# A nanobody against a Tsi6 family immunity protein

A glutamate in a target loop gave this site its most distinctive feature, a negative charge next to a hydrophobic stretch of helix. The target was an immunity protein of the Tsi6 family from Gammaproteobacteria, possibly a single domain of it, and the binder was a 113-residue nanobody. All structures and effects on binding described here were predicted by a model, not measured at the bench.

Target sequence: MDTAQQIEWAAKQVEALPHELSWRTSVLRQLQYCQAVLSGTEPPERLEELTMGIIAVRELEGWQPEELPSTISAVQYELQQRYLPYAAKVRLGIHRRT

Starting nanobody: QVQLQESGGGLVQAGGSLRLSCAASGNIFSFGLMGWYRQAPGKEREFVAAILYNGITDYADSVKGRFTISRDNAKNTVYLQMNSLKPEDTAVYYCASFPPRYWGQGTQVTVSS

Folding the sequences together gives this model.
Amino acid sequence: MDTAQQIEWAAKQVEALPHELSWRTSVLRQLQYCQAVLSGTEPPERLEELTMGIIAVRELEGWQPEELPSTISAVQYELQQRYLPYAAKVRLGIHRRT
Amino acid sequence: QVQLQESGGGLVQAGGSLRLSCAASGNIFSFGLMGWYRQAPGKEREFVAAILYNGITDYADSVKGRFTISRDNAKNTVYLQMNSLKPEDTAVYYCASFPPRYWGQGTQVTVSS
Repeated sequence: MDTAQQIEWAAKQVEALPHELSWRTSVLRQLQYCQAVLSGTEPPERLEELTMGIIAVRELEGWQPEELPSTISAVQYELQQRYLPYAAKVRLGIHRRT
Repeated sequence: QVQLQESGGGLVQAGGSLRLSCAASGNIFSFGLMGWYRQAPGKEREFVAAILYNGITDYADSVKGRFTISRDNAKNTVYLQMNSLKPEDTAVYYCASFPPRYWGQGTQVTVSS
């Protein structure tokens, strides 16, 4: 799956979760923001504020579907690598050395 | 690929402390998360603690205030400092990284009363 497909799939999985889970809305909003960045309708500077990865591994690892926490983490990482400027990646410690 | 190697487990008296280490081998950044999970016999694996690359942390309620996760990005190593250990902390502790998901082999922690 490409990143757009991963976002769509992950959002569908999170939408199916019980609505009383307080973190559910936060993860959905972050995924929707990621989709908007990917489509060019939102600017990418808030990508460095994403917390959906740590929420997903805290709440979803060990549950079905097994891929969901790693997919959410992968979306966060991929968009941060693709869209954040070099200085922001260095601040986050996600800059790749060649 | 990434390999994760836990160390520091063992037998400890209740009220004691242990420090677990998880060394990642390979030339990649573990770029969202590294974390610790534990599994006691006959129970499901449960979340213990996680740390983002930028230092943001999260903990299970059952360990909050007693355990501290930290990372050394230069060594690709995550630590779990476990203080005020209780018999209910007895489990195999697994290190994990995301993305992609990698698991360590686990290290046994046994807390005797």

Numbering runs sequentially along each chain rather than following an antibody scheme. The glutamate, target Glu61, met the binder's framework residues Tyr37 and Trp103 and its CDR3 residues Phe98 and Arg101. Target Gly53, Ile54 and Val57 formed the hydrophobic stretch. Each mutant was made from, and compared with, the best design so far, called the baseline.

## The helix face from target Ile54 to Arg58

The first mutant carried glycine in place of Phe31 in CDR1 and valine in place of Phe98 in CDR3. Phe31 had no steady contact with the target, while Phe98 lay against target Val57, Glu61 and Ser70. The mutant ranked far lower and was dropped. The model could not place it confidently on the target, and this comparison alone could not assign the loss to either edit.

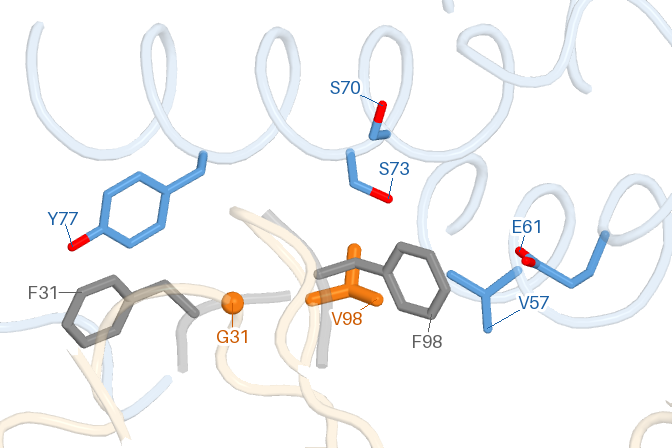
Glycine in place of Phe31 and valine in place of Phe98, with old side chains gray, new ones orange, and target residues including Val57, Glu61 and Ser70 blue. These views use one predicted model apiece and draw its polar contacts as dashes; the discussion ignores those that don't recur across predictions.

In CDR2, serine went in place of Asp58, which had rested on target Ile54 and Arg58 and formed a salt bridge with the arginine. The edit was predicted to be beneficial and entered the baseline. Ser58 kept the contact with Ile54 and hydrogen-bonded to the arginine. Elsewhere, binder Tyr53 gained a hydrogen bond to the backbone of target Glu48, and binder Asn54 lost its contact with target Leu92. A small neutral group may have been easier than a carboxylate to accommodate beside hydrophobic Ile54.

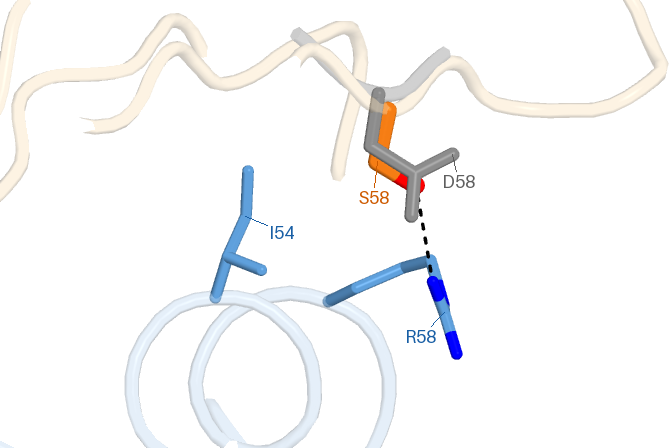
Serine in place of binder Asp58, with target Ile54 and Arg58.

Valine in place of Phe98 was then tried alone, in a baseline where the ring covered target Val57 and Glu61. This mutant ranked far lower, and no reliable complex emerged. The edit was therefore enough to cause a large loss, probably because valine was too short to fill the ring's space. The effect of glycine at binder position 31 remained unknown.

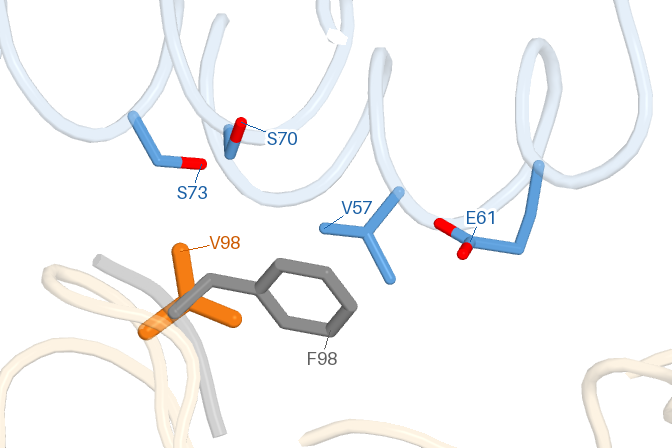
Valine in place of Phe98, with target Val57, Glu61, Ser70 and Ser73.

## CDR1 near target Tyr77

Threonine in place of Ser30 added a methyl group to a CDR1 residue that only grazed target Tyr77. It was predicted to be neutral, and the baseline stood. Thr30 brushed target Tyr77, Gly93, Ile94 and His95, while binder Tyr53 lost its hydrogen bond to target Glu48. These peripheral changes apparently mattered little or cancelled out.

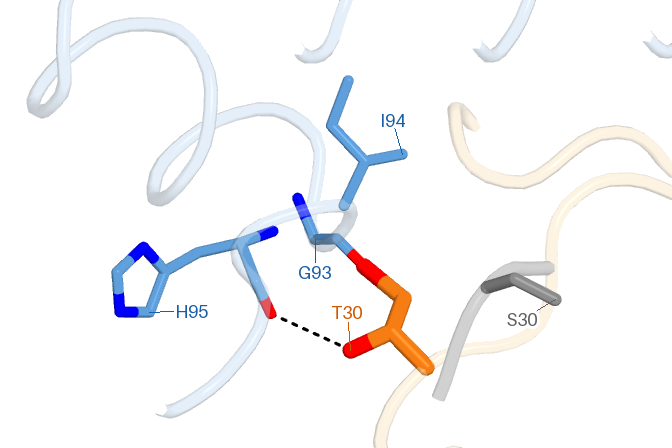
Threonine in place of Ser30, with target Gly93, Ile94 and His95 and the old binder superimposed on the new pose.

## The charged target residues Glu61 and Arg58

Another mutant had methionine in place of Arg101 in CDR3. The arginine had lain along target Glu61, formed a salt bridge with it and hydrogen-bonded to the backbone of target Glu66. The edit was predicted to be strongly deleterious, leaving the binder without a dependable placement. Methionine offered a long chain but no charge or hydrogen-bond donor, which suggested that length alone was insufficient.

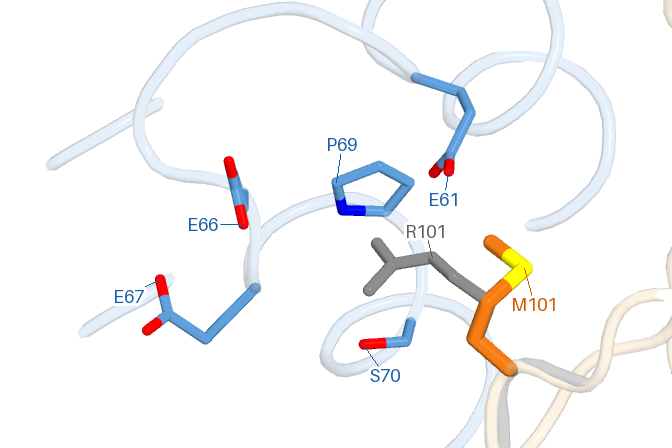
Methionine in place of Arg101, superimposed on the earlier pose, with target Glu61, Glu66 and Ser70.

Serine in place of Arg101 put a short polar group where the arginine had engaged target Glu61 and Glu66. This mutant also ranked far lower, with its position unresolved. A hydroxyl can donate a hydrogen bond, but this one presumably lacked both the reach and the charge for the target loop.

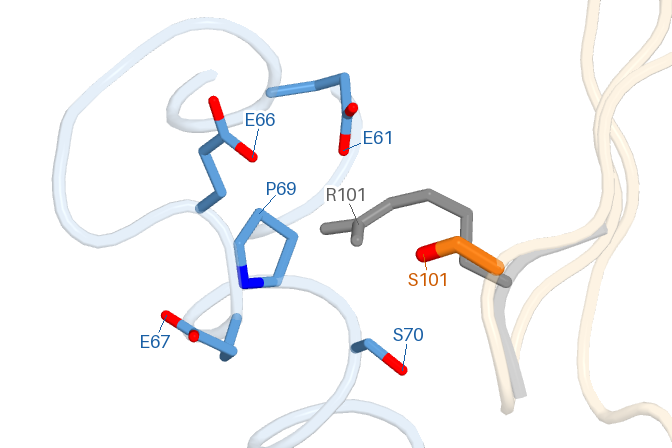
Serine in place of Arg101, with target Glu61, Glu66, Glu67, Pro69 and Ser70.

Back in CDR2, isoleucine went in place of Ser58, which had touched target Ile54 and hydrogen-bonded to target Arg58. The edit was predicted to be very harmful, and the model settled on no confident arrangement. Of the residues tried here, serine ranked above aspartate and far above isoleucine, so the position seemed to suit something small that could accept a hydrogen bond from the arginine.

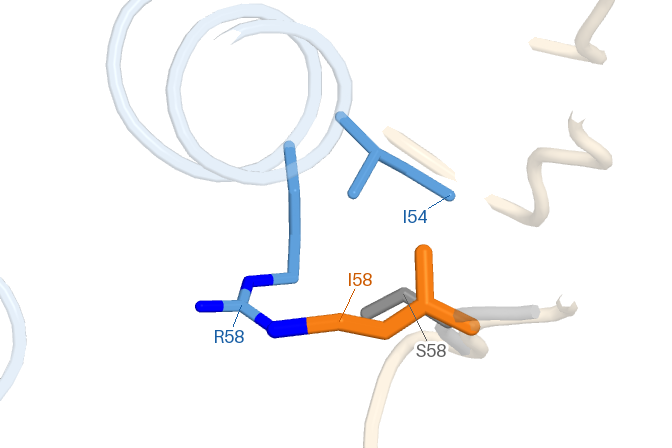
Isoleucine in place of binder Ser58, with target Ile54 and Arg58.

## The CDR1 rim

Isoleucine in place of Ser30 came together with serine in place of Gly32. The old residues had only skimmed the target, Ser30 at Tyr77 and Gly32 at Ile94. The pair ranked higher, and both edits were carried forward. Ile30 made no steady contact and Ser32 just reached target Tyr77, so the contacts did not explain the gain. Replacing a glycine might have stiffened the loop, but neither edit was tested alone.

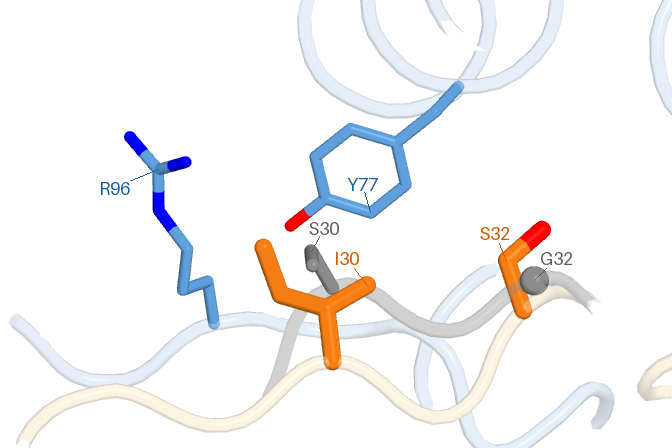
Isoleucine in place of Ser30 and serine in place of Gly32, with target Tyr77 and Arg96.

## Around target Gly53 and Ile54

Phenylalanine in place of Leu52 enlarged a CDR2 side chain that had sat loosely by target Leu50, Ile54 and Gln76. The mutant ranked far lower and yielded no trustworthy complex. Leucine's loose fit apparently did not mean there was room for a rigid aromatic ring.

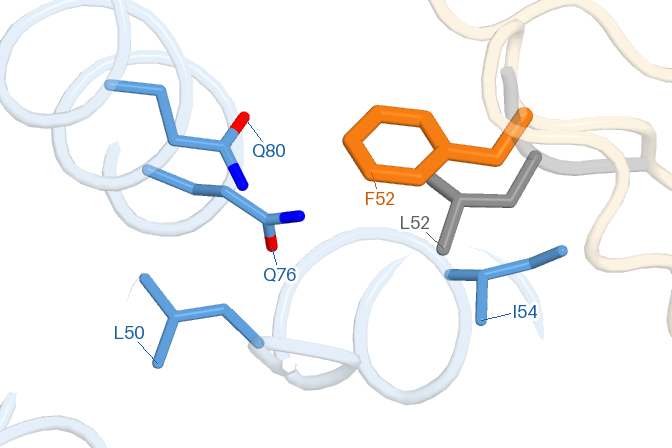
Phenylalanine in place of Leu52, with target Leu50, Ile54, Gln76 and Gln80.

In CDR1, aspartate went in place of Leu33, which had covered target Gly53, Ile54 and Val57. This was predicted to be highly deleterious, and the binder's placement became uncertain. A glycine in a helix leaves a shallow hollow that a leucine can fill. Aspartate probably gave up that fit and brought a charge against a nonpolar surface.

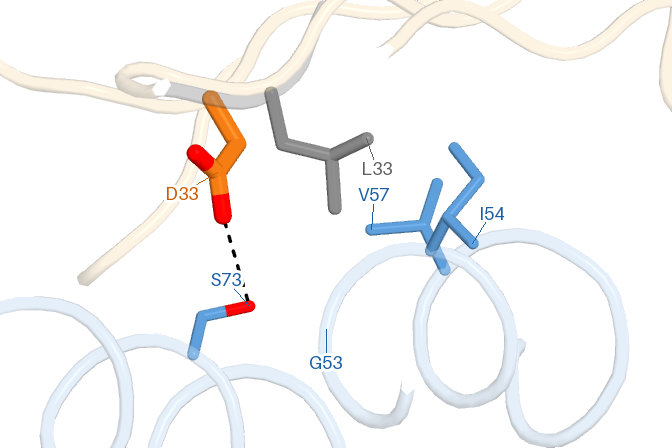
Aspartate in place of Leu33, with target Gly53, Ile54, Val57 and Ser73.

## The target loop from Glu61 to Glu66

The next mutant combined glycine in place of Ser32 with serine in place of Arg101. Ser32 had brushed target Tyr77, while Arg101 had held target Glu61 and the Glu66 backbone and leaned on target Ser70. The combination ranked far lower, with no convincing docked structure. Serine at 101 had already done as much alone, so the result said little about binder position 32.

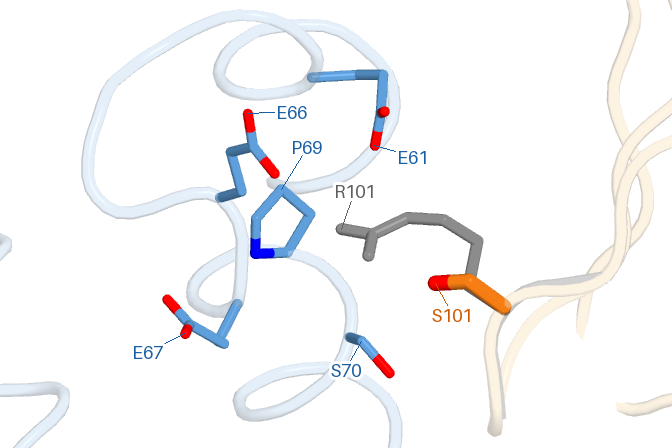
Serine in place of Arg101, with target Glu61, Glu66 and their neighbours.

Lysine in place of Arg101 kept a positive charge on the residue that had contacted target Glu61, Glu66 and Ser70. It was predicted to be harmful and was not kept. Lys101 still formed the salt bridge, and binder Arg45 in the framework gained its own to target Glu61, but the arginine's packing and backbone hydrogen bond were gone. Charge thus seemed to supply only part of what the broad, flat guanidinium group had offered.

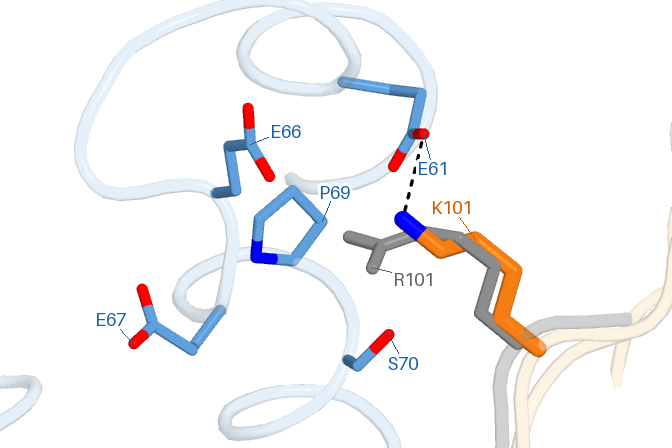
Lysine in place of Arg101, with target Glu61, Glu66 and Ser70.

## CDR2 near target Leu50 and Ile94

Glutamine in place of Leu52 introduced an amide where leucine had made glancing contact with target Leu50, Ile54 and Gln76. The edit was predicted to be helpful, and this mutant became the baseline. Gln52 hydrogen-bonded to the backbone of target Leu50 and Ile54 and nestled against Ile54. A flexible amide could apparently satisfy backbone groups to which neither leucine nor phenylalanine could offer a hydrogen bond.

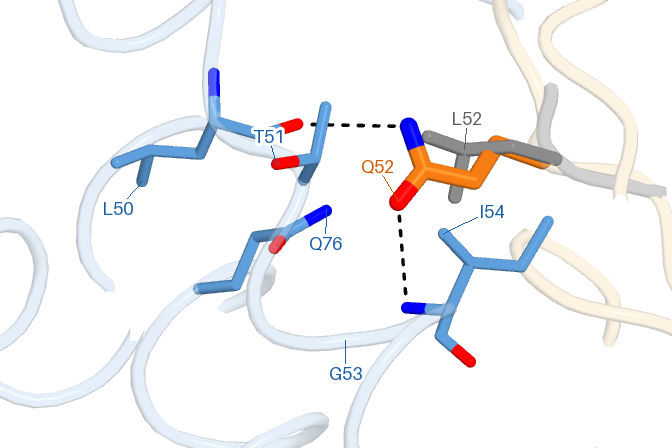
Glutamine in place of Leu52, with target Leu50, Thr51, Gly53, Ile54 and Gln76.

Aspartate then went in place of Gln52, the partner of those target backbone groups. The mutant ranked lower, so glutamine stayed. Asp52 lost the hydrogen bonds and scarcely reached target Ile54, most likely because it was shorter and its carboxylate could accept hydrogen bonds but not donate them.

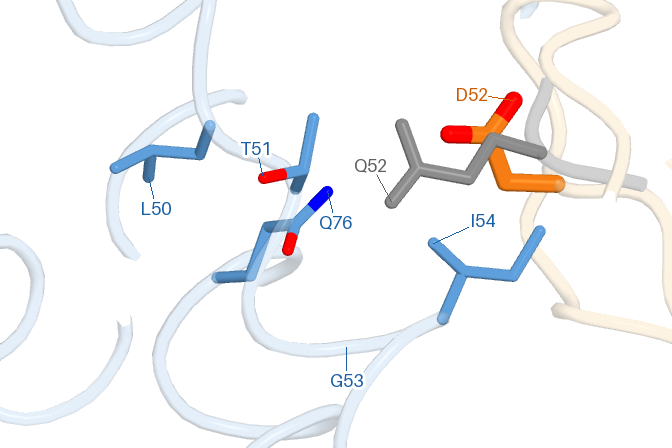
Aspartate in place of Gln52, with target Leu50, Gly53 and Ile54.

Histidine in place of Tyr53 changed the adjacent CDR2 ring, which had rested on target Ile94. It was predicted to be harmless but no improvement, and tyrosine was retained. His53 kept that contact and added a hydrogen bond to target Gln80. Either ring seemed adequate, and the new bond may merely have replaced one to water.

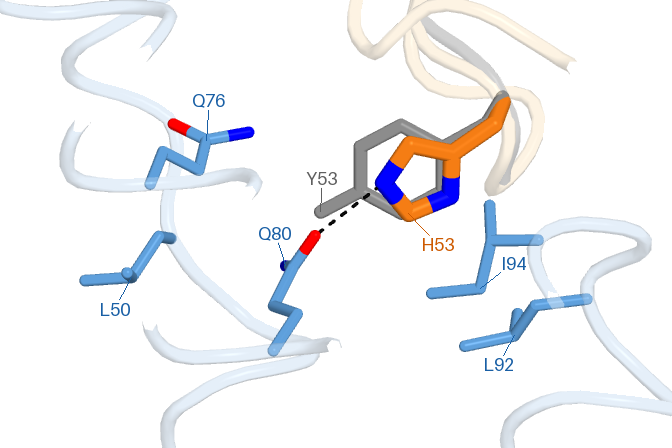
Histidine in place of Tyr53, with target Gln80, Leu92 and Ile94.

## From target Glu61 to Tyr77

Serine in place of Arg101 was tried on the baseline containing Gln52, where the arginine still gripped target Glu61 and the Glu66 backbone. It ranked lower, although the drop was smaller than on earlier baselines. This time the binder kept a modelled position, with Ser101 only grazing target Ser70. Better anchoring through CDR2 may have cushioned the loss, but arginine remained preferred.

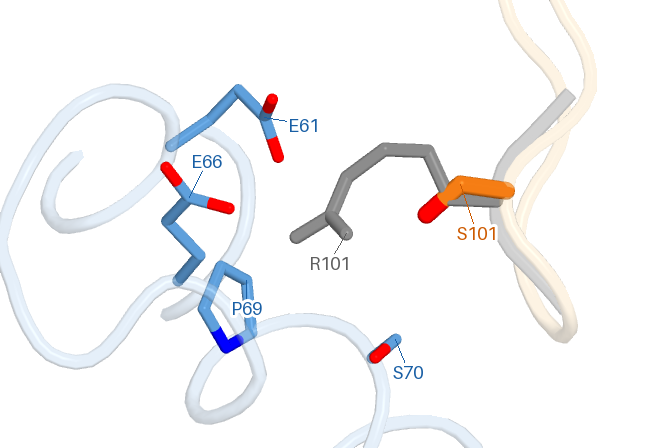
Serine in place of Arg101, with target Glu61, Glu66, Pro69 and Ser70.

Isoleucine in place of Phe29 in CDR1 was paired with serine in place of Pro99 in CDR3. Both old residues had pressed on target Tyr77, and the proline also on target Ser73 and Ala74. The mutant ranked far lower and was set aside. Ile29 still lay against Tyr77, but Ser99 made only faint contact with that helix, and binder Arg101 no longer packed against target Glu61. This pointed toward the loss of proline's fit and rigidity, though the two edits were never separated.

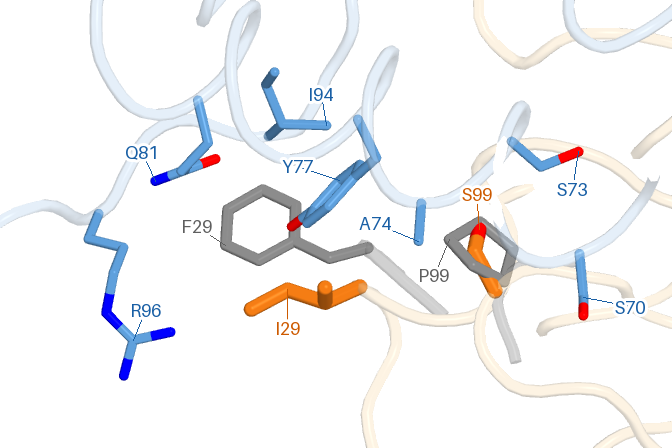
Isoleucine in place of Phe29 and serine in place of Pro99, with target Ser73, Ala74 and Tyr77.

## The whole interface

The best design carried isoleucine in place of Ser30, serine in place of Gly32, glutamine in place of Leu52 and serine in place of Asp58. It ranked far higher than the starting nanobody, and its interface was predicted with confidence.

Final nanobody: QVQLQESGGGLVQAGGSLRLSCAASGNIFIFSLMGWYRQAPGKEREFVAAIQYNGITSYADSVKGRFTISRDNAKNTVYLQMNSLKPEDTAVYYCASFPPRYWGQGTQVTVSS

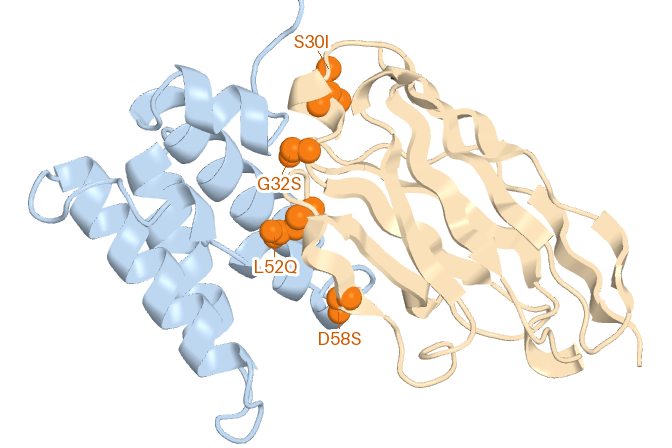
The final complex, with the target pale blue, the binder pale orange and the side chains that differ from the start as orange spheres.

The predictions favored a binder with a hydrophobic centre: Leu33 over target Gly53, Ile54 and Val57, Phe98 over target Val57 and Glu61, and probably Pro99 against the helix bearing target Tyr77. Around it they favored well-matched polar groups, namely arginine at 101 for target Glu61 and the Glu66 backbone, glutamine at 52 for the backbone of target Leu50 and Ile54, and a small neutral serine at 58 beside target Arg58. The binder's framework residues Tyr37, Phe47 and Trp103 also lined the interface but were never varied.

The binder's rim appeared more permissive, accepting tyrosine or histidine at 53 and favoring Ile30 with Ser32 as a pair. The predictions argued against an acidic residue at 33 or 52, an aromatic ring at 52, a branched hydrophobic residue at 58, a smaller side chain at 98, and every replacement tried for Arg101, even lysine.